The target is the serine-protein kinase RsbW from Eubacteriales.

Target sequence: MDGNITYDNVALILPMKREYVSTARLTASSVANRIGFNIDEIEDIKVAVAEVCNIILSKVTNGADQYRVCFDIQGNTLRITFTGENIPFDCFKDSLENEYGLYIMKALMDSVELCNNDDSIVMTKKIGE

Starting binder sequence: PSEEELIKLFEGKSDKEIKEEIEKVVRALAARTGKISEEEINEVALIIFLKYEVYARHGRKAGLKEKEILAFLAFLIQLFEKEVEAQL

Co-folded model of the target and the binder:
């Protein structure tokens, strides 16, 4: 039973508006629940997603009007990728390395990485049986 | 407001009461600029509360006391205050 690996993808394209962070959180909650994360793990995932969204909204000033959040489901592992045309994710190095910001992200997710020459942020979490 | 003043504001309160106090403080701080919309205020307050909740859960498991957990909440509010002050 547990040997069956599911490969699903859910993608959002969101306006650069704080109002739509709740859409990302609700989607993360729905996807995480479907995978089988418990209530505490779902809460962790939601906060991590919201934090990255808020960093994008606060640091991206070059006129980009949208960004993309992709949820990739691989069995008991959720991978969340933030991308966007003309979004300079290198500004996340400072935010991810701030004392409380780094602590929260690393406590919430199994990994948080800048990937693809700083063109994306990728977070992963595996169900903690 | 100082860290100690903020800690005292939240000390001994339920999560529901803490959420309400966060909303009041964020709204009062945002009003100083007039540049932050009602929808943005609500989102900021909600995110601060959600960060507090997850920090409290992990902190309690790690043995942190209420004052230490509330110091983190105070820090989050002070970060927002600094953002508001930069707009003045």
């Amino acid at each position: 039973m547990d040997g069956n690996i599911t490969y699903d993808n859910v993608a959002l394209i969101l306006p650069m508006k704080r109002e739509y962070v709740s859409t990302a959180r609700l989607t993360a909650s729905s996807v995480a629940n479907r995978i089988g994360f418990n209530i505490d793990e779902i809460e962790d995932i939601k906060v991590a997603v919201a934090e990255v969204c808020n960093i994008i909204l606060s640091k991206v000033t070059n006129g980009a009007d949208q960004y993309r959040v992709c949820f990739d489901i691989q069995g008991n592992t959720l991978r969340i990728t933030f991308t966007g045309e003309n979004i300079p994710f290198d500004c996340f190095k400072d935010s991810l390395e701030n004392e409380y910001g780094l602590y929260i992200m690393k406590a919430l997710m199994d990994s948080v990485e800048l990937c693809n020459n700083d063109d994306s942020i990728v977070m992963t979490k595996k169900i903690g049986e | 407001p100082s860290e100690e003043e903020l800690i005292k504001l939240f000390e001994g309160k339920s999560d529901k009461e803490i959420k309400e106090e966060i909303e009041k403080v964020v709204r009062a701080l945002a009003a100083r600029t007039g540049k932050i919309s009602e929808e943005e205020i609500n989102e900021v307050a909600l995110i601060i509360f959600l960060k507090y909740e997850v920090y409290a859960r992990h902190g309690r498991k790690a043995g942190l006391k209420e004052k230490e957990i509330l110091a983190f909440l105070a820090f989050l509010i002070q970060l927002f205050e600094k953002e508001v002050e930069a707009q003045l």

Every structure and every effect on binding described here comes from computation, not from experiment.

## Step 1: Position 39

What happens on changing the binder's glutamate 39 to alanine, in helix 3?

Result: The change is predicted to be neutral. Alanine removes a negative charge near the target's Glu19 and only grazes that residue, so the repulsion seems to cost little. The starting design remains the reference, the best design so far.

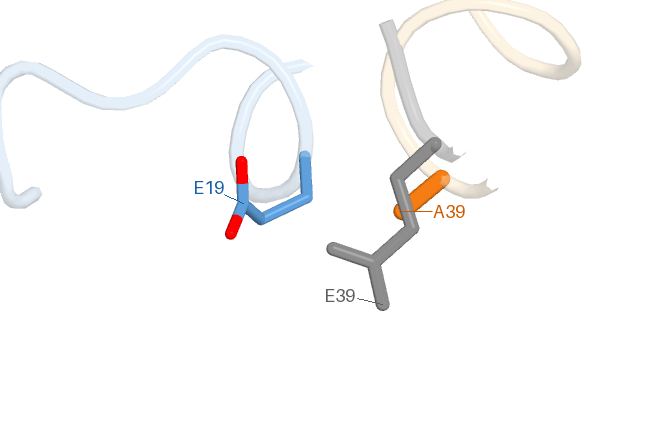
Glutamate 39 to alanine beside target Glu19, with the old side chain gray, the new one orange and the target's residues blue. In every panel, a dashed line is a polar contact in that particular model; the text follows the consensus of the predictions, so the two can differ.

## Step 2: Position 43

What about glutamate 43 to phenylalanine, one turn along the binder's helix?

Result: This is a far poorer predicted binder. The binder's Glu43 forms a salt bridge with target Arg25, which an uncharged ring cannot replace. The variant cannot be placed reliably on the target, so its contacts are unknown.

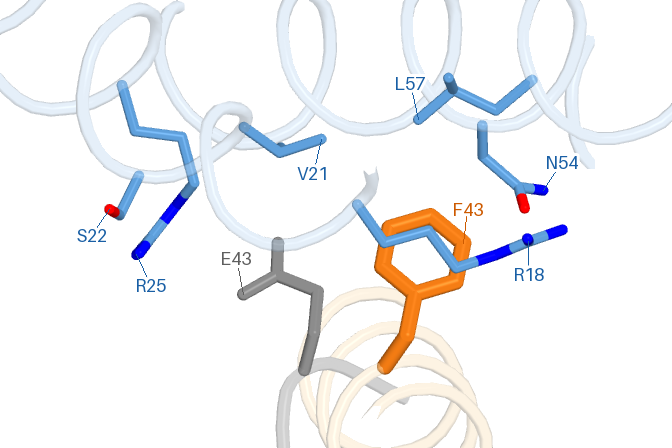
Glutamate 43 to phenylalanine, with target Arg18, Val21, Ser22 and Arg25.

## Step 3: Position 53

How does the binder respond to glutamate 53 to arginine, also in helix 3?

Result: The change is predicted to be strongly beneficial, and this design becomes the reference. Glu53 sits near the target's own Glu43, acid against acid. Arginine lies against that residue and forms a salt bridge, apparently turning repulsion into attraction.

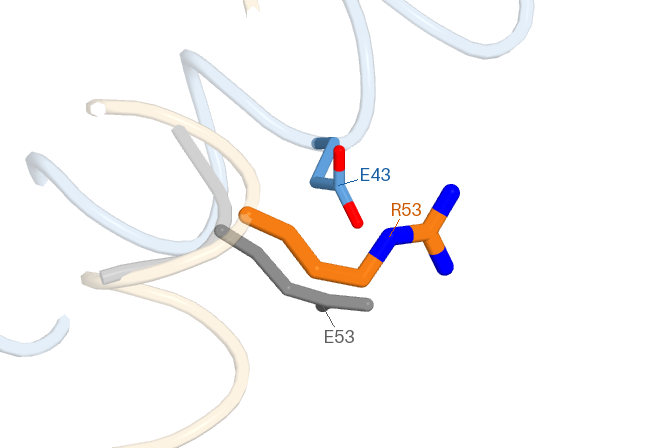
Glutamate 53 to arginine, beside target Glu43.

## Step 4: Position 57

What follows from changing the nearby binder arginine 57 to asparagine?

Result: It is predicted to be strongly deleterious. Arg57 forms salt bridges with target Asp40, Glu43 and Asp44, and hydrogen bonds to the Asp40 backbone. Asparagine, shorter and uncharged, keeps no stable contact with this acidic patch. Binder Arg53 also loses its packing against target Glu43.

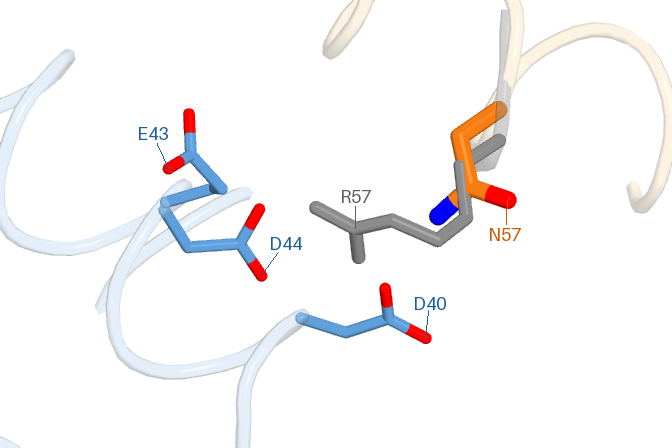
Arginine 57 to asparagine, with target Asp40, Glu43 and Asp44.

## Step 5: Positions 39 and 47

What if binder helix 3 takes both glutamate 39 to alanine and isoleucine 47 to aspartate?

Result: The pair gives a much better predicted binder, and both changes enter the reference. Ile47 only brushes target Arg25 and Asn54, whereas aspartate forms a salt bridge with the first and a hydrogen bond with the second, despite lying near target Glu51. Ala39 rests against target Glu19. Binder Glu40 and Glu43 settle against target Arg18, and the latter glutamate gains a hydrogen bond to target Ser22. Since the alanine alone is neutral in step 1, the aspartate probably supplies most of the gain.

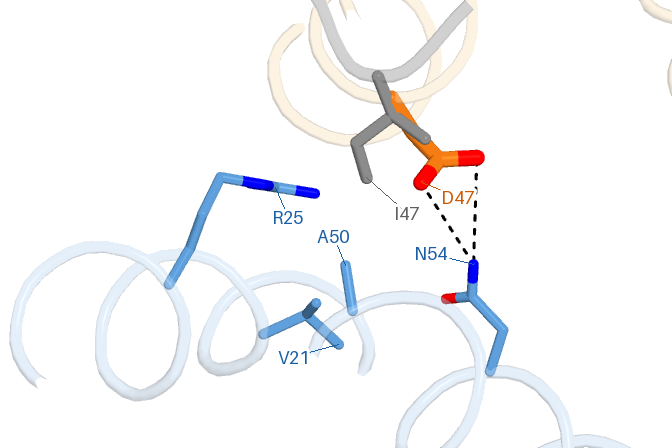
Isoleucine 47 to aspartate, with target Val21, Arg25, Ala50 and Asn54.

## Step 6: Positions 44 and 51

How do valine 44 to tyrosine and lysine 51 to methionine fare in the same helix?

Result: Together they are predicted to be deleterious. Methionine touches target Val47, Glu51 and Ile104, but gives up the lysine's salt bridge to Glu51 and hydrogen bond to target Tyr100. Tyrosine keeps the valine's contact with target Arg18 and adds a hydrogen bond, while binder Glu40 and Glu83 lose contacts with that arginine. Either change could be responsible.

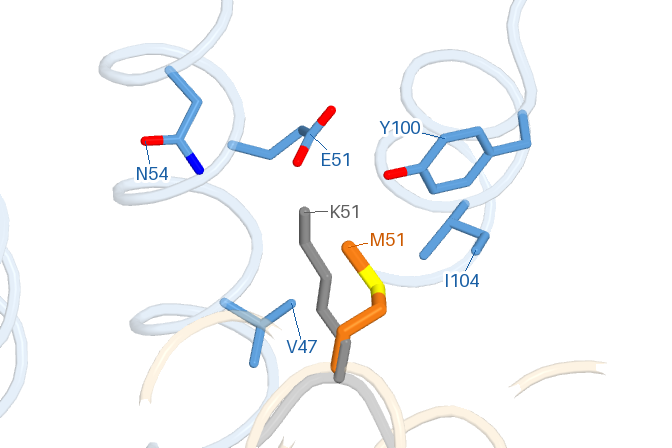
Lysine 51 to methionine, with target Val47, Glu51, Tyr100 and Ile104.

## Step 7: Positions 36 and 38

What comes of isoleucine 36 to tyrosine, in a binder loop, with glutamate 38 to aspartate in helix 3?

Result: The predicted effect is neutral, and the reference stands. Neither original residue contacts the target steadily. The tyrosine just reaches target Arg18, while binder Glu40 loses its packing there.

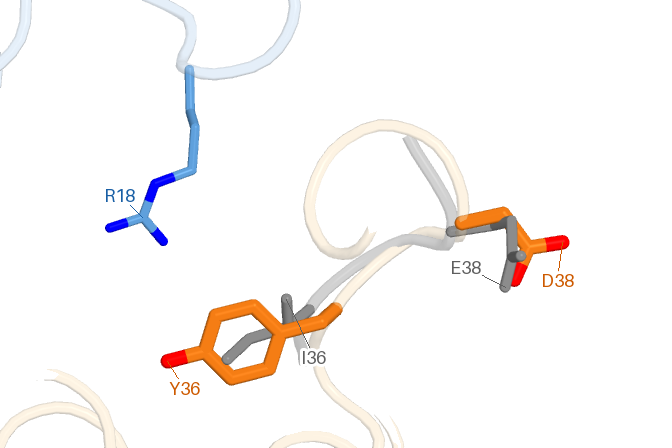
Isoleucine 36 to tyrosine and glutamate 38 to aspartate, with target Arg18.

## Step 8: Positions 54 and 79

How does the binder take valine 54 to tyrosine in helix 3, plus leucine 79 to tryptophan in helix 4?

Result: A far poorer predicted binder emerges. Val54 nestles against target Glu43, Val47 and Leu108, and Leu79 against target Tyr100. The larger rings may not fit, but without a reliable model of the complex this remains a guess.

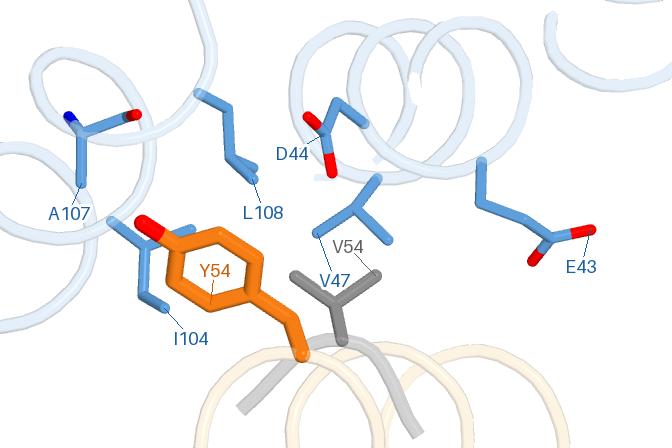
Valine 54 to tyrosine, with target Glu43, Asp44, Val47 and Leu108.

## Step 9: Positions 43 and 50

What about glutamate 43 to isoleucine with leucine 50 to threonine, in binder helix 3?

Result: The combination is predicted to be strongly deleterious. In the reference, the glutamate touches target Arg18 and Val21, hydrogen bonds to Ser22 and pairs with Arg25, against which binder Leu50 also lies. Losing the polar links plausibly matters, though the variant's placement is uncertain and the two changes cannot be separated.

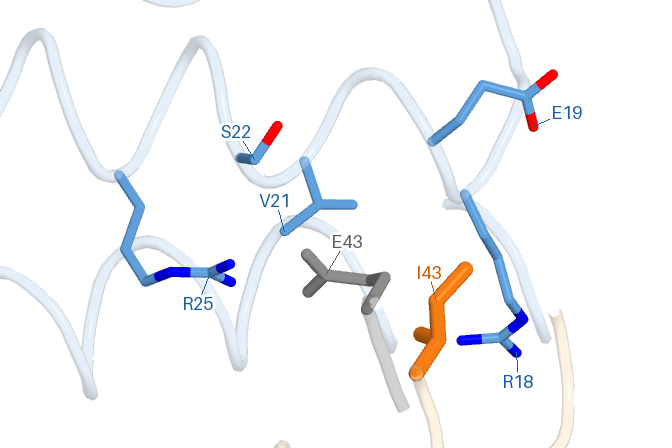
Glutamate 43 to isoleucine, with target Arg18, Val21, Ser22 and Arg25.

## Step 10: Positions 50 and 80

What do leucine 50 to phenylalanine and, in helix 4, phenylalanine 80 to histidine do to the binder?

Result: They make a poorer predicted binder. Phe50 keeps the leucine's contact with target Arg25, but binder Leu46 loses its own, perhaps displaced by the ring. His80 lacks the phenylalanine's faint contact with target Arg18, so either change may contribute.

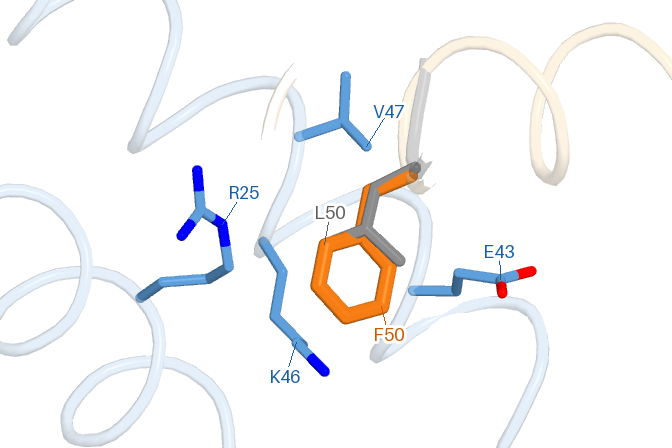
Leucine 50 to phenylalanine, with target Arg25, Glu43, Lys46 and Val47.

## Step 11: Positions 23 and 43

What if the binder carries glutamate 23 to lysine, in helix 2, and glutamate 43 to asparagine?

Result: This is predicted to be strongly deleterious. Position 23 has no stable target contact either way, which points to position 43. Asparagine hydrogen bonds to target Ser22, Arg25 and the Arg18 backbone, but the salt bridge is gone, and binder Ala39, Val44 and Leu50 lose packing contacts. Hydrogen bonds alone seem not to replace the glutamate's charge and reach.

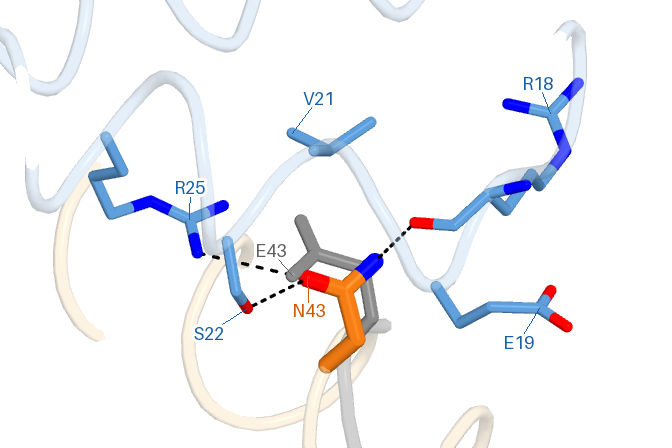
Glutamate 43 to asparagine, with target Arg18, Ser22 and Arg25.

## Step 12: Position 77

What is the effect of isoleucine 77 to valine, in binder helix 4?

Result: It is predicted to be neutral and is not kept. Neither side chain steadily engages the target.

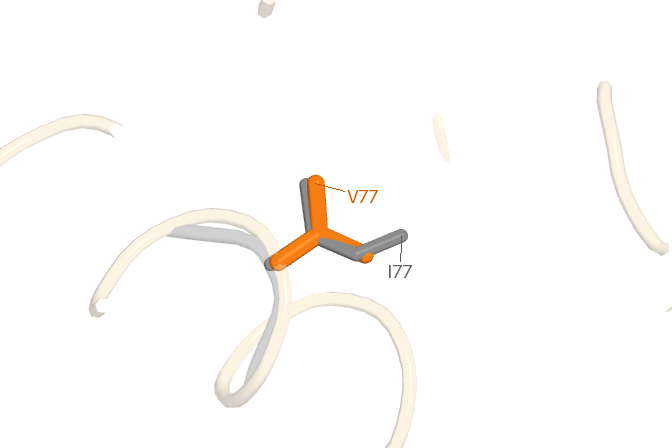
Isoleucine 77 to valine, with no target residue near enough to draw.

## Step 13: Position 82

And lysine 82 to glutamate, in the same helix?

Result: Predicted binding is about the same, so the reference stays. Neither residue has a lasting target contact, which probably explains why reversing the charge is tolerated.

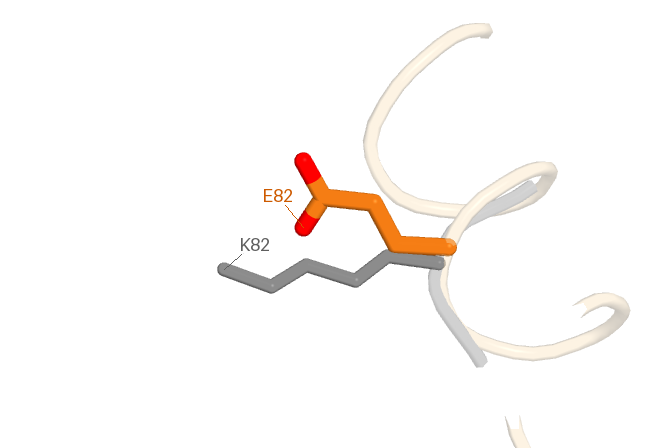
Lysine 82 to glutamate, with no target residue close enough to show.

## Step 14: Position 51

How does changing the binder's lysine 51 to aspartate turn out?

Result: The variant is a much poorer predicted binder. The lysine's links to target Glu51 and Tyr100 disappear, and an acid now lies near Glu51. The aspartate pairs with target Arg25 and touches Val47, and the binder shifts, gaining contacts at target Tyr100 and Ile104 but losing packing at Arg18 and Glu19. Alongside step 6, this suggests the position needs its positive charge.

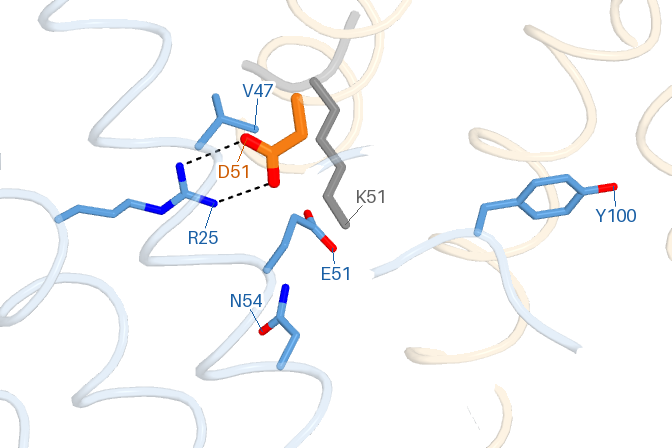
Lysine 51 to aspartate, with target Arg25, Val47, Glu51 and Tyr100.

## Step 15: Positions 54 and 79

What happens with valine 54 to asparagine and leucine 79 to alanine in the binder?

Result: The pair is predicted to be neutral and is not carried forward. Asparagine keeps contact with target Val47 and hydrogen bonds to target Glu43, Asp44 and Tyr103, and binder Tyr55 and His58 now meet Tyr103. Alanine no longer reaches target Tyr100, and binder Ala39, Leu46 and Lys51 lose contacts too. Gains and losses may cancel.

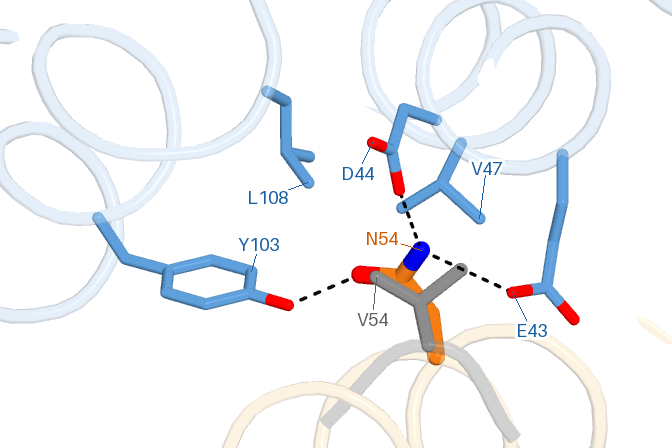
Valine 54 to asparagine, with target Glu43, Asp44, Val47 and Tyr103.

## Step 16: Positions 43 and 46

How do glutamate 43 to tyrosine and leucine 46 to tyrosine affect the binder?

Result: These helix 3 changes are predicted to be strongly deleterious. Tyr46 lies against target Arg25 as the leucine does. Tyr43 still touches target Arg18 and Val21, but trades the links to Ser22 and Arg25 for a hydrogen bond to target Asn54, which binder Asp47 loses. The missing salt bridge is again a likely cause.

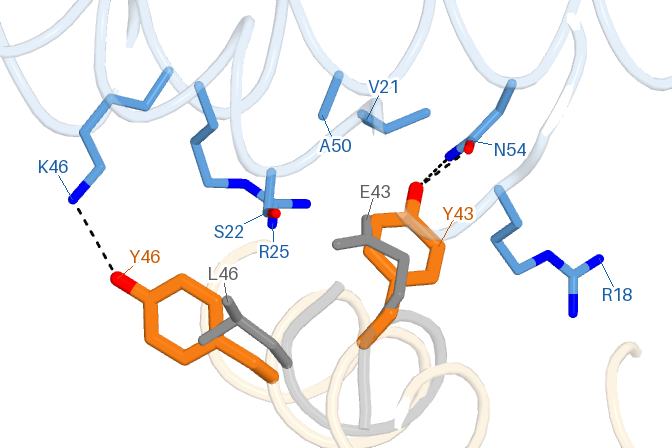
Glutamate 43 to tyrosine and leucine 46 to tyrosine, with target Arg18, Val21, Ser22, Arg25 and Asn54.

## The best design

The design from step 5 ranks highest and is a far better predicted binder than the start. It carries glutamate 39 to alanine, isoleucine 47 to aspartate and glutamate 53 to arginine.

Final sequence: PSEEELIKLFEGKSDKEIKEEIEKVVRALAARTGKISEAEINEVALDIFLKYRVYARHGRKAGLKEKEILAFLAFLIQLFEKEVEAQL

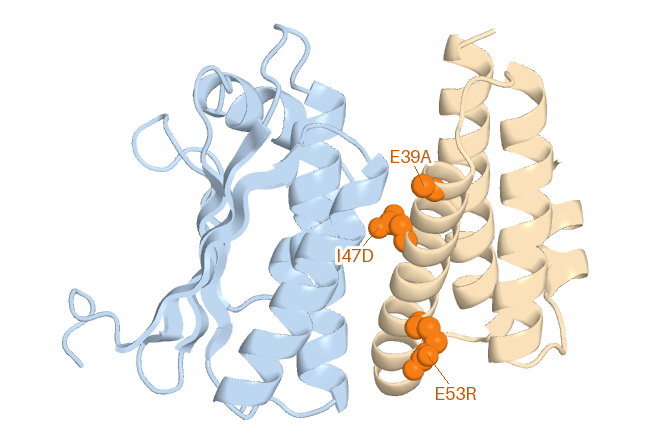
The final complex, with the target pale blue, the binder pale orange and side chains that differ from the start as orange spheres.

## What does this target want from a binder?

The predictions favor a helix 3 whose charges complement the target's. Binder Glu43 and Asp47 supply acids for target Arg25, with hydrogen bonds to Ser22 and Asn54. Further along, positive side chains are favored: binder Lys51 for target Glu51, and binder Arg53 and Arg57 for the target's patch of Asp40, Glu43 and Asp44.

Nonpolar contacts surround these pairs in the model. Binder Leu46 and Leu50 lie along target Arg25, binder Val54 meets target Val47 and Leu108, and binder Phe72, Phe75, Leu76 and Leu79 gather around target Tyr100.

The predictions disfavor removing the charge at binder positions 43, 51 or 57, or placing an acid at 51 or 53. Large rings at 50, 54 and 79 are also suspect, although they appear only in paired changes. Changes away from the interface, at 77 and 82, make little predicted difference.